Client: How does a binder grip a mostly greasy helical surface that has polar and charged groups scattered around it? That is the problem posed by this site on a TrkA family potassium uptake protein from Erysipelotrichaceae.

The target sequence: MFKKSRAAYCVIGLGRFGSAVAQTLAENGQDLIIIDKDSDRVRELRYLTDYAYVINHLDQAALEEIGVGDCQVAIVAIGEEVSANILATLYCLNLKVPMVIAKANNKDMGCILEKIGAEVVYPEHEMGVRLANQLSNKKVIDYFSVTGNIDIAQLEAPRSFTGKVLKNLELRQKYGISIIAIQTKNGTIEEIDPNYVFEEGDIIIVIGSNENIHNFERSAAD

The starting design, an 86-residue minibinder: DRRDRRDRRDRRDRRRAIRRALRAQMRDALRELFGDDDDDDERIIDNIVDAFFSDDDDDSDDEFYAQIRVARQFLRLIRRRARRRR

A model of the two together, with the target as the first chain:
């Protein structure tokens, strides 16, 4: 009989991605359950939480008994066994965990995971895109996906914006993006005034589809 | 006897038939979940189904029955989800 947890987070699969998630959540003071079939992986991370379980054959009853159904977020990060990853994701969804995030190795796997109701991450692809954007010096400072087709990007405001009024740039109409924050020399503006006048060196945080953000960056770079 | 050796081959053929039947059922359930079929959906479905089965000829009894158990559990859960999307 497993000790039942009240943890807010559950991490299933303690490979490189899952262990990094577990470590970071614990460092941030979060209570978590960690689960892997490999006893060495669990033992190495047991210092993070009292709720550390070695489970060779995941089933829904075992997950419920240890308290996964009471978690707010489940992260399913089983990398090498596609069937185990999908099945564990289905178990968490059936236990009514409000947010189930599943690691996908490729778009095909991500498609089925989305269809069953999970949120999907592609850690290697996302880091590769992020690194390449930073290295190519395209004025993109940071970039990440919120969902499958919605991204947030931190980028230098084009020099052509300097002296111009935000509303007159018609960013939504022309580019399909929205500014959610402007970082200026005097601080960060989070309540965006349509009459804001851009200054040289301003950094904008924008939201939009990946295509729209890339088109904006390319078109406005001059 | 010659017939006894054939019985070993028949057992292997039966295990292959069980896998083939489960693959077909899993494909049908996934098609229902995906809804509108196109060529990309069929490839995705094939790749997912293939992930549940290993090399059939060298599997031990334990490995074979574990595959079947996992596949049947997946099939049950996917069928429930496909019905809920309606």
């Amino acid at each position: 009989m497993f000790k039942k947890s009240r943890a807010a987070y559950c991490v299933i699969g303690l490979g490189r991605f899952g262990s990094a998630v577990a470590q970071t959540l614990a460092e941030n003071g979060q209570d978590l359950i960690i689960i892997d079939k490999d006893s060495d992986r669990v033992r190495e991370l047991r210092y993070l939480t009292d709720y550390a379980y070695v489970i060779n054959h995941l089933d829904q009853a075992a997950l419920e008994e240890i308290g996964v159904g009471d978690c707010q977020v489940a992260i399913v990060a089983i990398g090498e066994e596609v069937s185990a990853n999908i099945l564990a994701t289905l178990y968490c969804l059936n236990l009514k965990v409000p947010m189930v995030i599943a690691k996908a190795n490729n778009k095909d796997m991500g498609c089925i995971l989305e269809k069953i109701g999970a949120e999907v991450v592609y850690p290697e692809h996302e880091m590769g895109v992020r690194l390449a954007n930073q290295l190519s010096n395209k004025k993109v400072i940071d970039y990440f996906s919120v969902t499958g087709n919605i991204d947030i990007a931190q980028l230098e405001a084009p020099r052509s914006f300097t002296g111009k009024v935000l509303k007159n740039l018609e960013l939504r109409q022309k580019y399909g993006i929205s500014i959610i924050a402007i970082q200026t020399k005097n601080g960060t503006i989070e309540e965006i005034d349509p009459n804001y006048v851009f200054e040289e060196g301003d950094i904008i945080i924008v939201i939009g589809s990946n295509e729209n953000i890339h088109n904006f960056e390319r078109s406005a770079a001059d | 006897d010659r017939r006894d050796r054939r019985d070993r081959r028949d057992r292997r053929d039966r295990r292959r038939a069980i896998r083939r039947a489960l693959r077909a059922q899993m494909r049908d359930a996934l098609r229902e979940l995906f809804g509108d079929d196109d060529d990309d959906d069929e490839r995705i479905i094939d790749n997912i189904v293939d992930a549940f089965f290993s090399d059939d000829d060298d599997d031990s009894d334990d490995e074979f029955y574990a595959q079947i158990r996992v596949a049947r559990q997946f099939l049950r859960l996917i069928r429930r989800r496909a019905r809920r999307r309606r």

Consultant: It has to fit the hydrocarbon closely without stranding the polar groups. The target offers a nonpolar stretch including Ile86, Leu87, Leu90, Ile112 and Ile116, along with Tyr91, Asn94, Asp108 and Lys115, and the binder meets it with three helices. All structures and outcomes here are computed, and none is measured. Each mutant carries changes to the binder and is compared with the template, the best design so far.

Client: What happens with Phe34Leu and Phe52Leu together?

Consultant: Computed binding goes down sharply. In the template, Phe34 on the first helix lies against target Cys111, Ile112 and Lys115, and Phe52 on the second meets target Ser83. The mutant cannot be placed reliably on the target. Leucine may cover too little surface to replace a ring, but either change could be responsible.

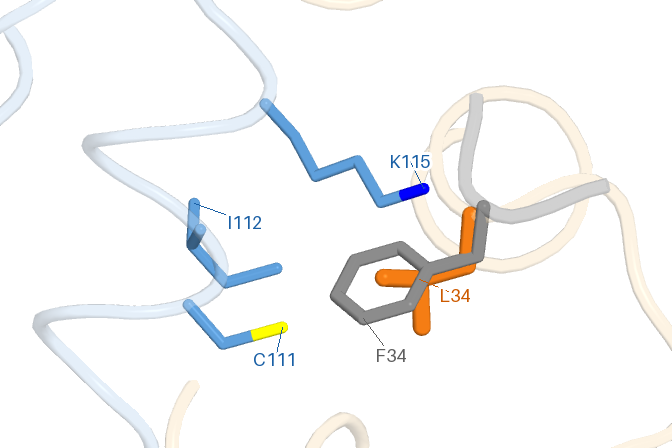
Phe34Leu beside target Cys111, Ile112 and Lys115, with the old side chain gray, the new one orange and target residues blue. Each close-up shows one of several predicted models, with close polar atoms joined by dashes; the text follows the consensus of the predictions, so the two can differ.

Client: And Phe74Trp, Leu77Ile and Arg80Lys, on the third helix?

Consultant: That mutant scores far below the template. Phe74 normally covers target Ile86 and Leu90, Leu77 covers target Leu90 and Tyr91, and Arg80 only grazes target Asn94. No dependable bound structure emerges. A larger ring or an altered branch point could spoil the fit around Leu90, though the changes are not separated.

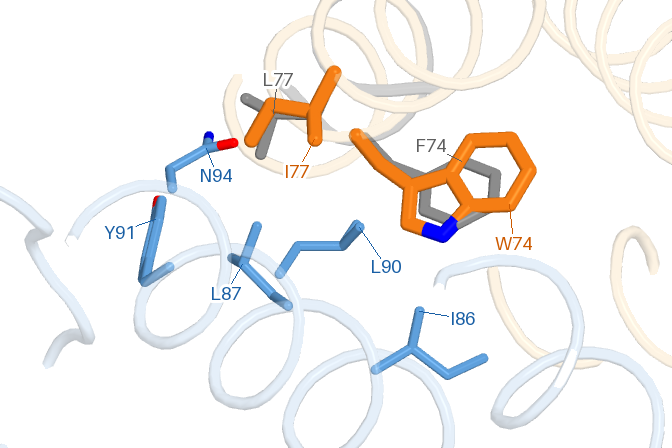
Leu77Ile and Phe74Trp with target Ile86, Leu87, Leu90, Tyr91 and Asn94.

Client: What about Gln73Val alone?

Consultant: Predicted affinity holds about steady, so the template stays. Gln73, on the third helix, rests on target Leu87 and Tyr91. Valine keeps only Tyr91, while the binder's Phe52 and Phe74 pick up Leu87, which may compensate.

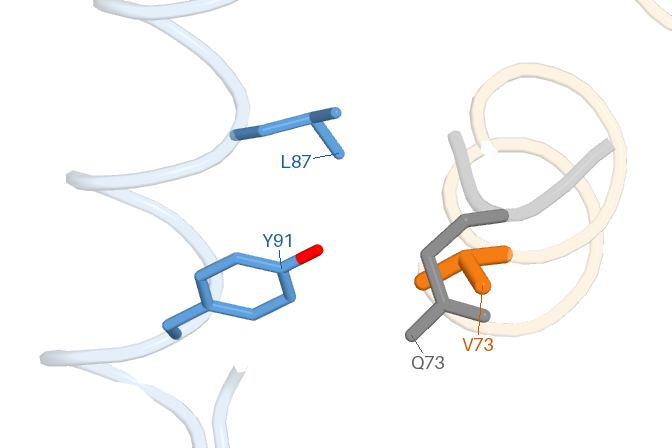
Gln73Val near target Leu87 and Tyr91.

Client: How does Arg81Gln fare?

Consultant: It scores level with the template and is not kept. Arg81, farther along the same helix, lies across target Leu90, Leu93 and Ile116, with hydrogen bonds to target Asn94 and the Ile116 backbone. Glutamine just brushes Leu90 and Ile116, and the binder's Gln73 slips off target Leu87. The contacts don't explain why such losses cost so little.

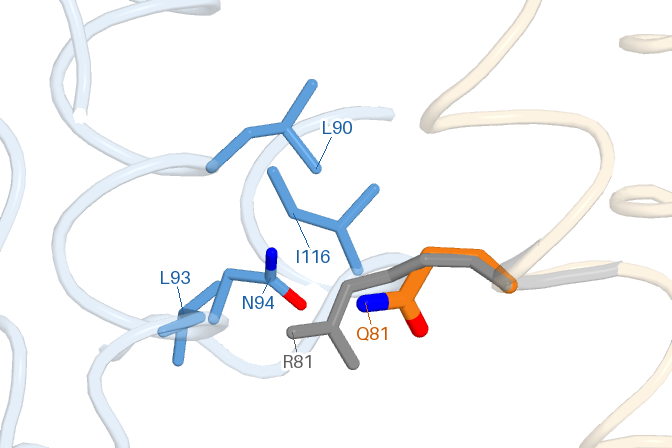
Arg81Gln among target Leu90, Leu93, Asn94 and Ile116.

Client: Suppose Phe52Tyr, Leu77Val and Arg84Tyr are combined.

Consultant: Predicted affinity falls steeply, and the binder's placement becomes uncertain. Replacing Arg84 removes a positive charge near target Lys96, which in principle relieves repulsion. But the mutant also adds a hydroxyl to the ring facing target Ser83 and shortens the side chain over target Leu90 and Tyr91. I suspect those packing changes, without being able to single one out.

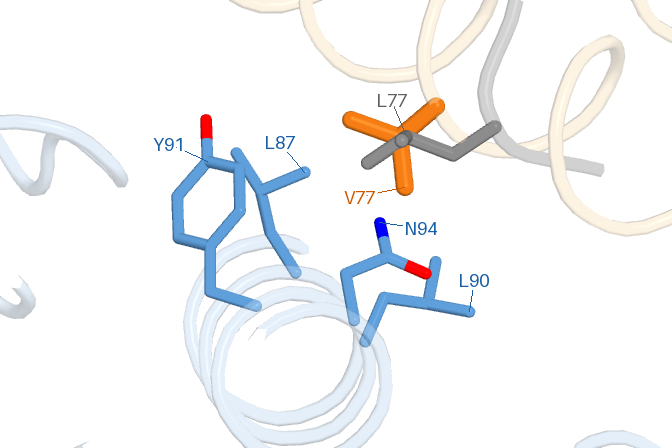
Leu77Val with target Leu87, Leu90, Tyr91 and Asn94.

Client: What does Phe52His do by itself?

Consultant: It makes a poorer predicted binder. Phenylalanine sits against target Ser83, whereas with histidine there is no trustworthy bound arrangement. Since this is a lone change, it suggests that a smaller, polar ring is an inadequate substitute, even beside a serine.

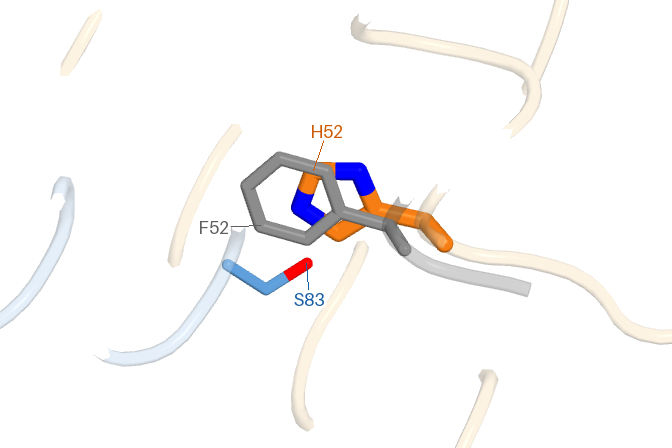
Phe52His next to target Ser83.

Client: And Ile48Leu, on the second helix?

Consultant: Computed binding goes down. Ile48 touches target Ile86 and Ile112, and the leucine version has no well-defined position on the target. The two residues are isomers, so shape is the likely issue: leucine branches farther from the backbone and may crowd this spot.

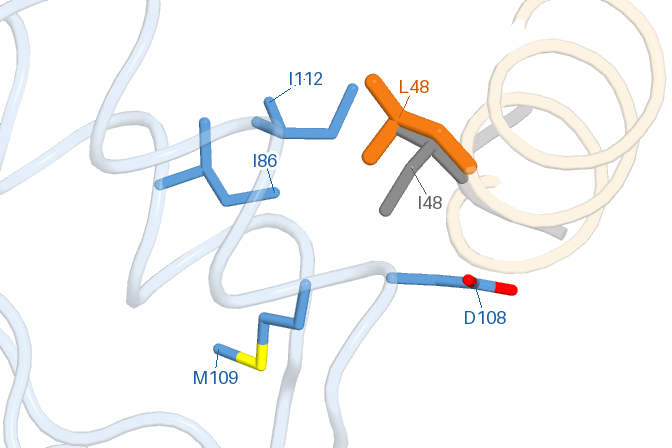
Ile48Leu with target Ile86, Asp108, Met109 and Ile112.

Client: What is the effect of Arg43Asn?

Consultant: Predicted affinity hardly moves, and the template stands. Arg43, on the second helix, forms a salt bridge with target Asp108, while asparagine makes no lasting contact. Water competes well for charged groups, which may be why this pair adds little.

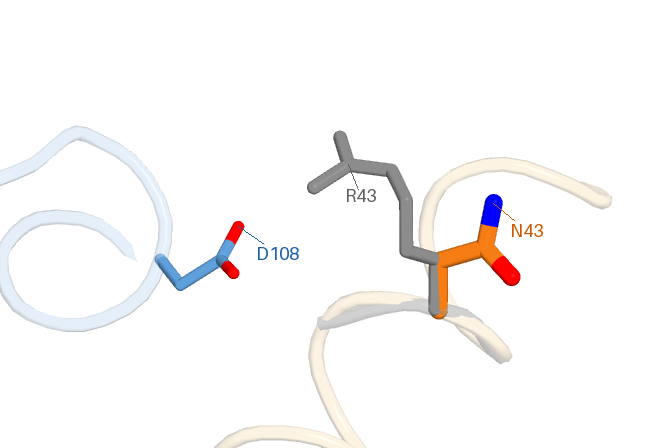
Arg43Asn near target Asp108.

Client: How about Gln73Asp?

Consultant: Predicted affinity rises, and this mutant becomes the template. Glutamine simply leaned on target Leu87 and Tyr91. Aspartate keeps Leu87 and hydrogen-bonds to Tyr91, a natural pairing of carboxylate and phenolic hydroxyl. The binder's Leu77 also reaches target Asn94, and Arg80 hydrogen-bonds to it. Since valine made no difference here, I infer that the polar pairing matters more than just shortening the side chain.

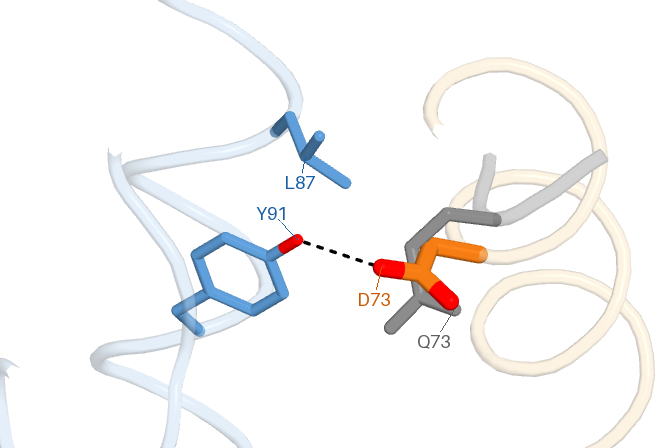
Gln73Asp beside target Leu87 and Tyr91.

Client: What comes of Arg20Ala, Asn47Ser and Ile48Ala?

Consultant: The mutant scores above the template, and all three changes carry forward. Position 20, on the first helix, stays clear of the target either way. Ser47 gives up the hydrogen bond that asparagine made to target Asp108. Ala48 loses target Ile86 but keeps Ile112, which the binder's Ile44 now touches too. Less bulk may let the second helix settle better, consistent with leucine's trouble at 48, but no single change can take the credit.

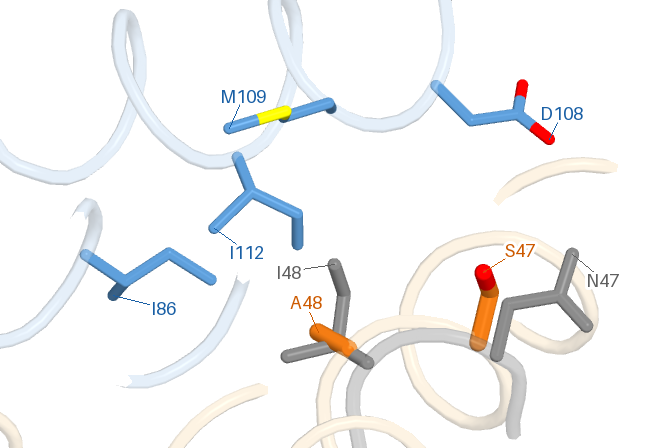
Ile48Ala and Asn47Ser with target Ile86, Asp108, Met109 and Ile112.

Client: And Ala51Ser with Arg81Ile?

Consultant: Together they are expected to help, and both enter the template. Ser51, on the second helix, keeps alanine's contact with target Val82 and adds a backbone hydrogen bond to target Ser83. Ile81 stays on target Ile116, giving up arginine's contact with Leu93 and its bond to the Ile116 backbone. A hydrocarbon side chain plausibly suits that nonpolar neighbor, but the gain could come from either change.

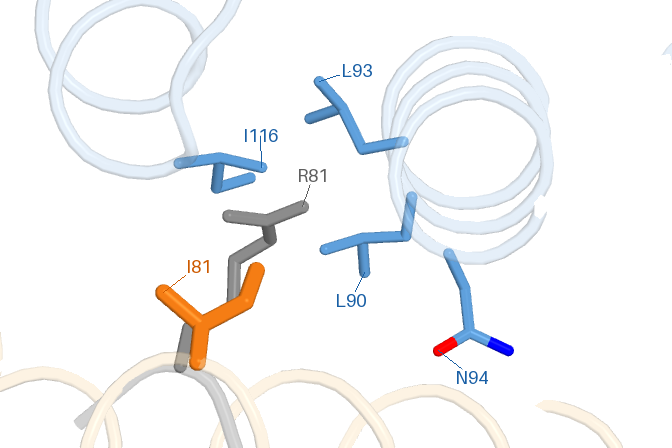
Arg81Ile among target Leu90, Leu93, Asn94 and Ile116.

Client: What does Ile44Lys do?

Consultant: Computed binding is essentially unchanged, so isoleucine stays. Both residues lie against target Asp108, Cys111 and Ile112. Lysine's hydrocarbon stem can probably stand in for isoleucine, and its charge forms no salt bridge with Asp108.

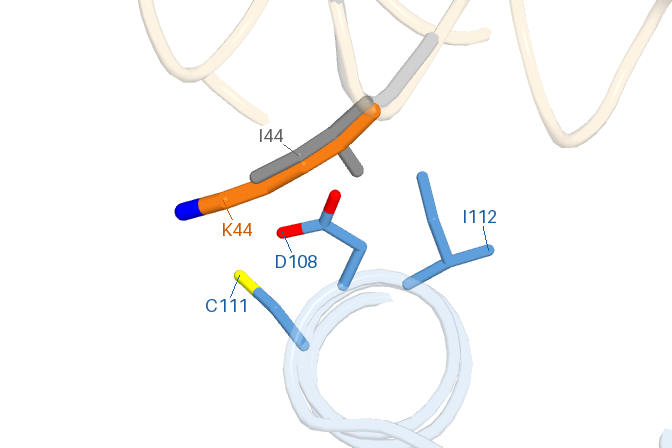
Ile44Lys against target Asp108, Cys111 and Ile112.

Client: Take Leu30Phe, Ile44Asn and Arg80Asn together.

Consultant: The result is a much poorer predicted binder. Phe30, on the first helix, presses on target Ile112, which leucine only skimmed. Asn44 keeps target Asp108 and Ile112 but loses Cys111, as does the binder's Phe34. Asn80 still hydrogen-bonds to target Asn94, with less packing. Elsewhere, the binder's Leu77 gains a backbone bond to Asn94, and Ile81 moves from target Ile116 to Leu93. Added bulk at 30 or a short polar group at 44 might unseat the nonpolar contacts, but neither is isolated.

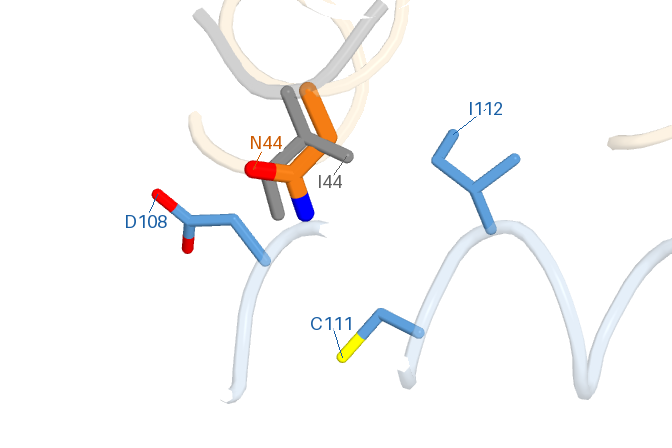
Ile44Asn by target Asp108, Cys111 and Ile112.

Client: What about Val70Ala?

Consultant: Computed binding goes up, making this the template. Valine, on the third helix, rested on target Leu87. Alanine hardly reaches it, and the binder's Phe52 now makes that contact. Trimming the side chain may give the ring room, and alanine also favors a helix more than valine does.

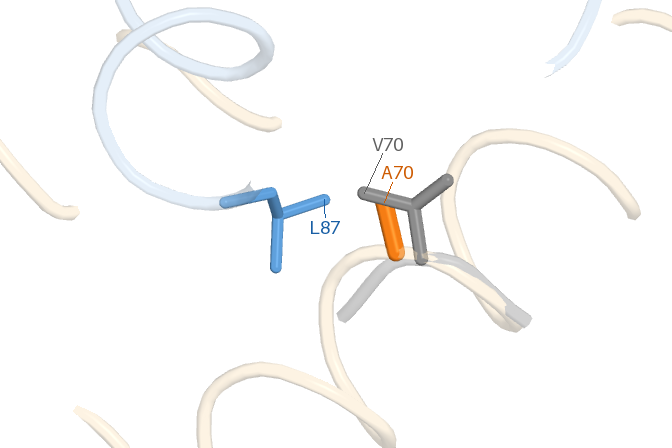
Val70Ala near target Leu87.

Client: How does Arg80Gln compare?

Consultant: It scores about even with the template, and arginine remains. The hydrogen bond to target Asn94 fades to a glancing touch, and the binder's Phe52 loses target Leu87. Neither contact seems decisive alone, which is a reason for caution about crediting Phe52 for the gain from Val70Ala.

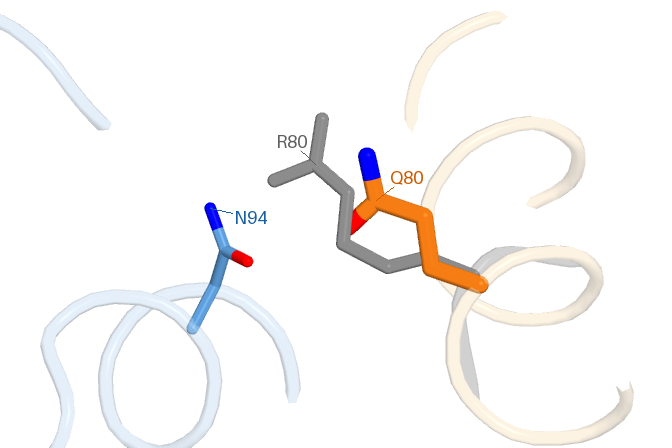
Arg80Gln beside target Asn94.

Client: And Val49Ile?

Consultant: It is expected neither to help nor to hurt, and is not adopted. This second-helix position has no stable contact with the target as either residue, so the extra carbon presumably has nothing there to cover.

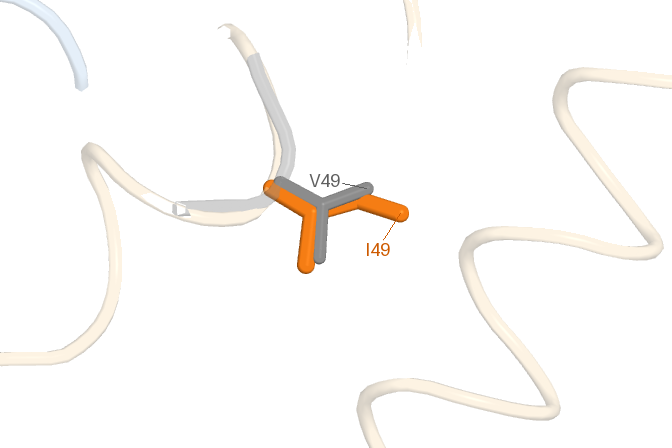
Val49Ile, with no target residue near enough to be drawn.

Client: What happens with Ala48Ile and Asp73Glu?

Consultant: Predicted affinity falls. Ile48 regains target Ile86 alongside Ile112, but the binder's Ile44 loses Ile112 and Phe52 loses Ile86. Glu73 keeps the hydrogen bond to target Tyr91 without aspartate's packing against it. Bulk at 48 may push its neighbors away, although the longer acid could also be at fault.

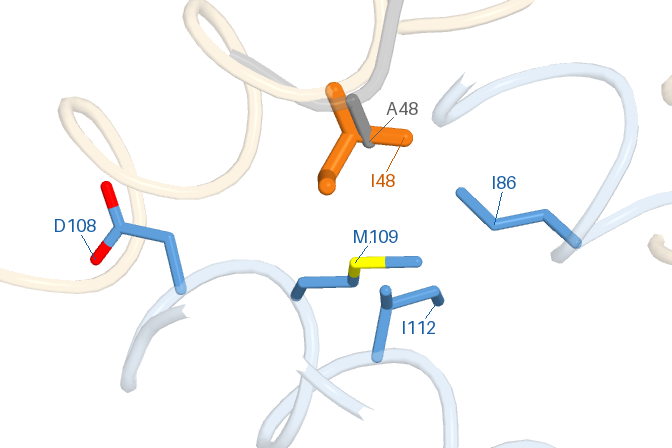
Ala48Ile with target Ile86, Asp108, Met109 and Ile112.

Client: Which design comes out best overall?

Consultant: The template carrying Arg20Ala, Asn47Ser, Ile48Ala, Ala51Ser, Val70Ala, Gln73Asp and Arg81Ile. It is a far better predicted binder than the starting design, and its interface is modelled with confidence.

Its sequence: DRRDRRDRRDRRDRRRAIRAALRAQMRDALRELFGDDDDDDERIIDSAVDSFFSDDDDDSDDEFYAQIRAARDFLRLIRRIARRRR

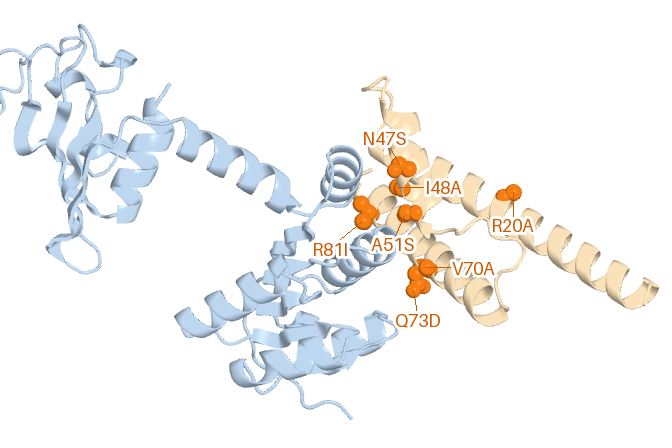
The whole final complex, with the target pale blue, the binder pale orange and side chains that differ from the start as orange spheres.

Client: So what does this target want from a binder?

Consultant: The predictions favor a nonpolar core with small residues beside it. The binder's Phe34 and Ile44 cover target Cys111 and Ile112, with Leu30 alongside, and Phe52 spans target Ser83, Ile86 and Leu87. Binder Phe74, Leu77 and Ile78 surround target Leu90, while Ile81 meets target Ile116. Alanine is favored at binder position 70 and, less certainly, at 48. Ser51 fits against target Val82, though its hydrogen bond to Ser83 does not persist in the final model.

The best-supported polar choice is the binder's Asp73, paired with target Tyr91. Binder Arg43 and Arg80 can each be replaced at little predicted cost, and position 44 tolerates lysine.

The predictions argue against histidine at binder position 52 and leucine at 48. They also discourage combinations that alter Phe34, Phe52, Phe74 or Leu77, or that pair a ring at 30 with asparagine at 44 and 80, although the individual culprits remain unknown.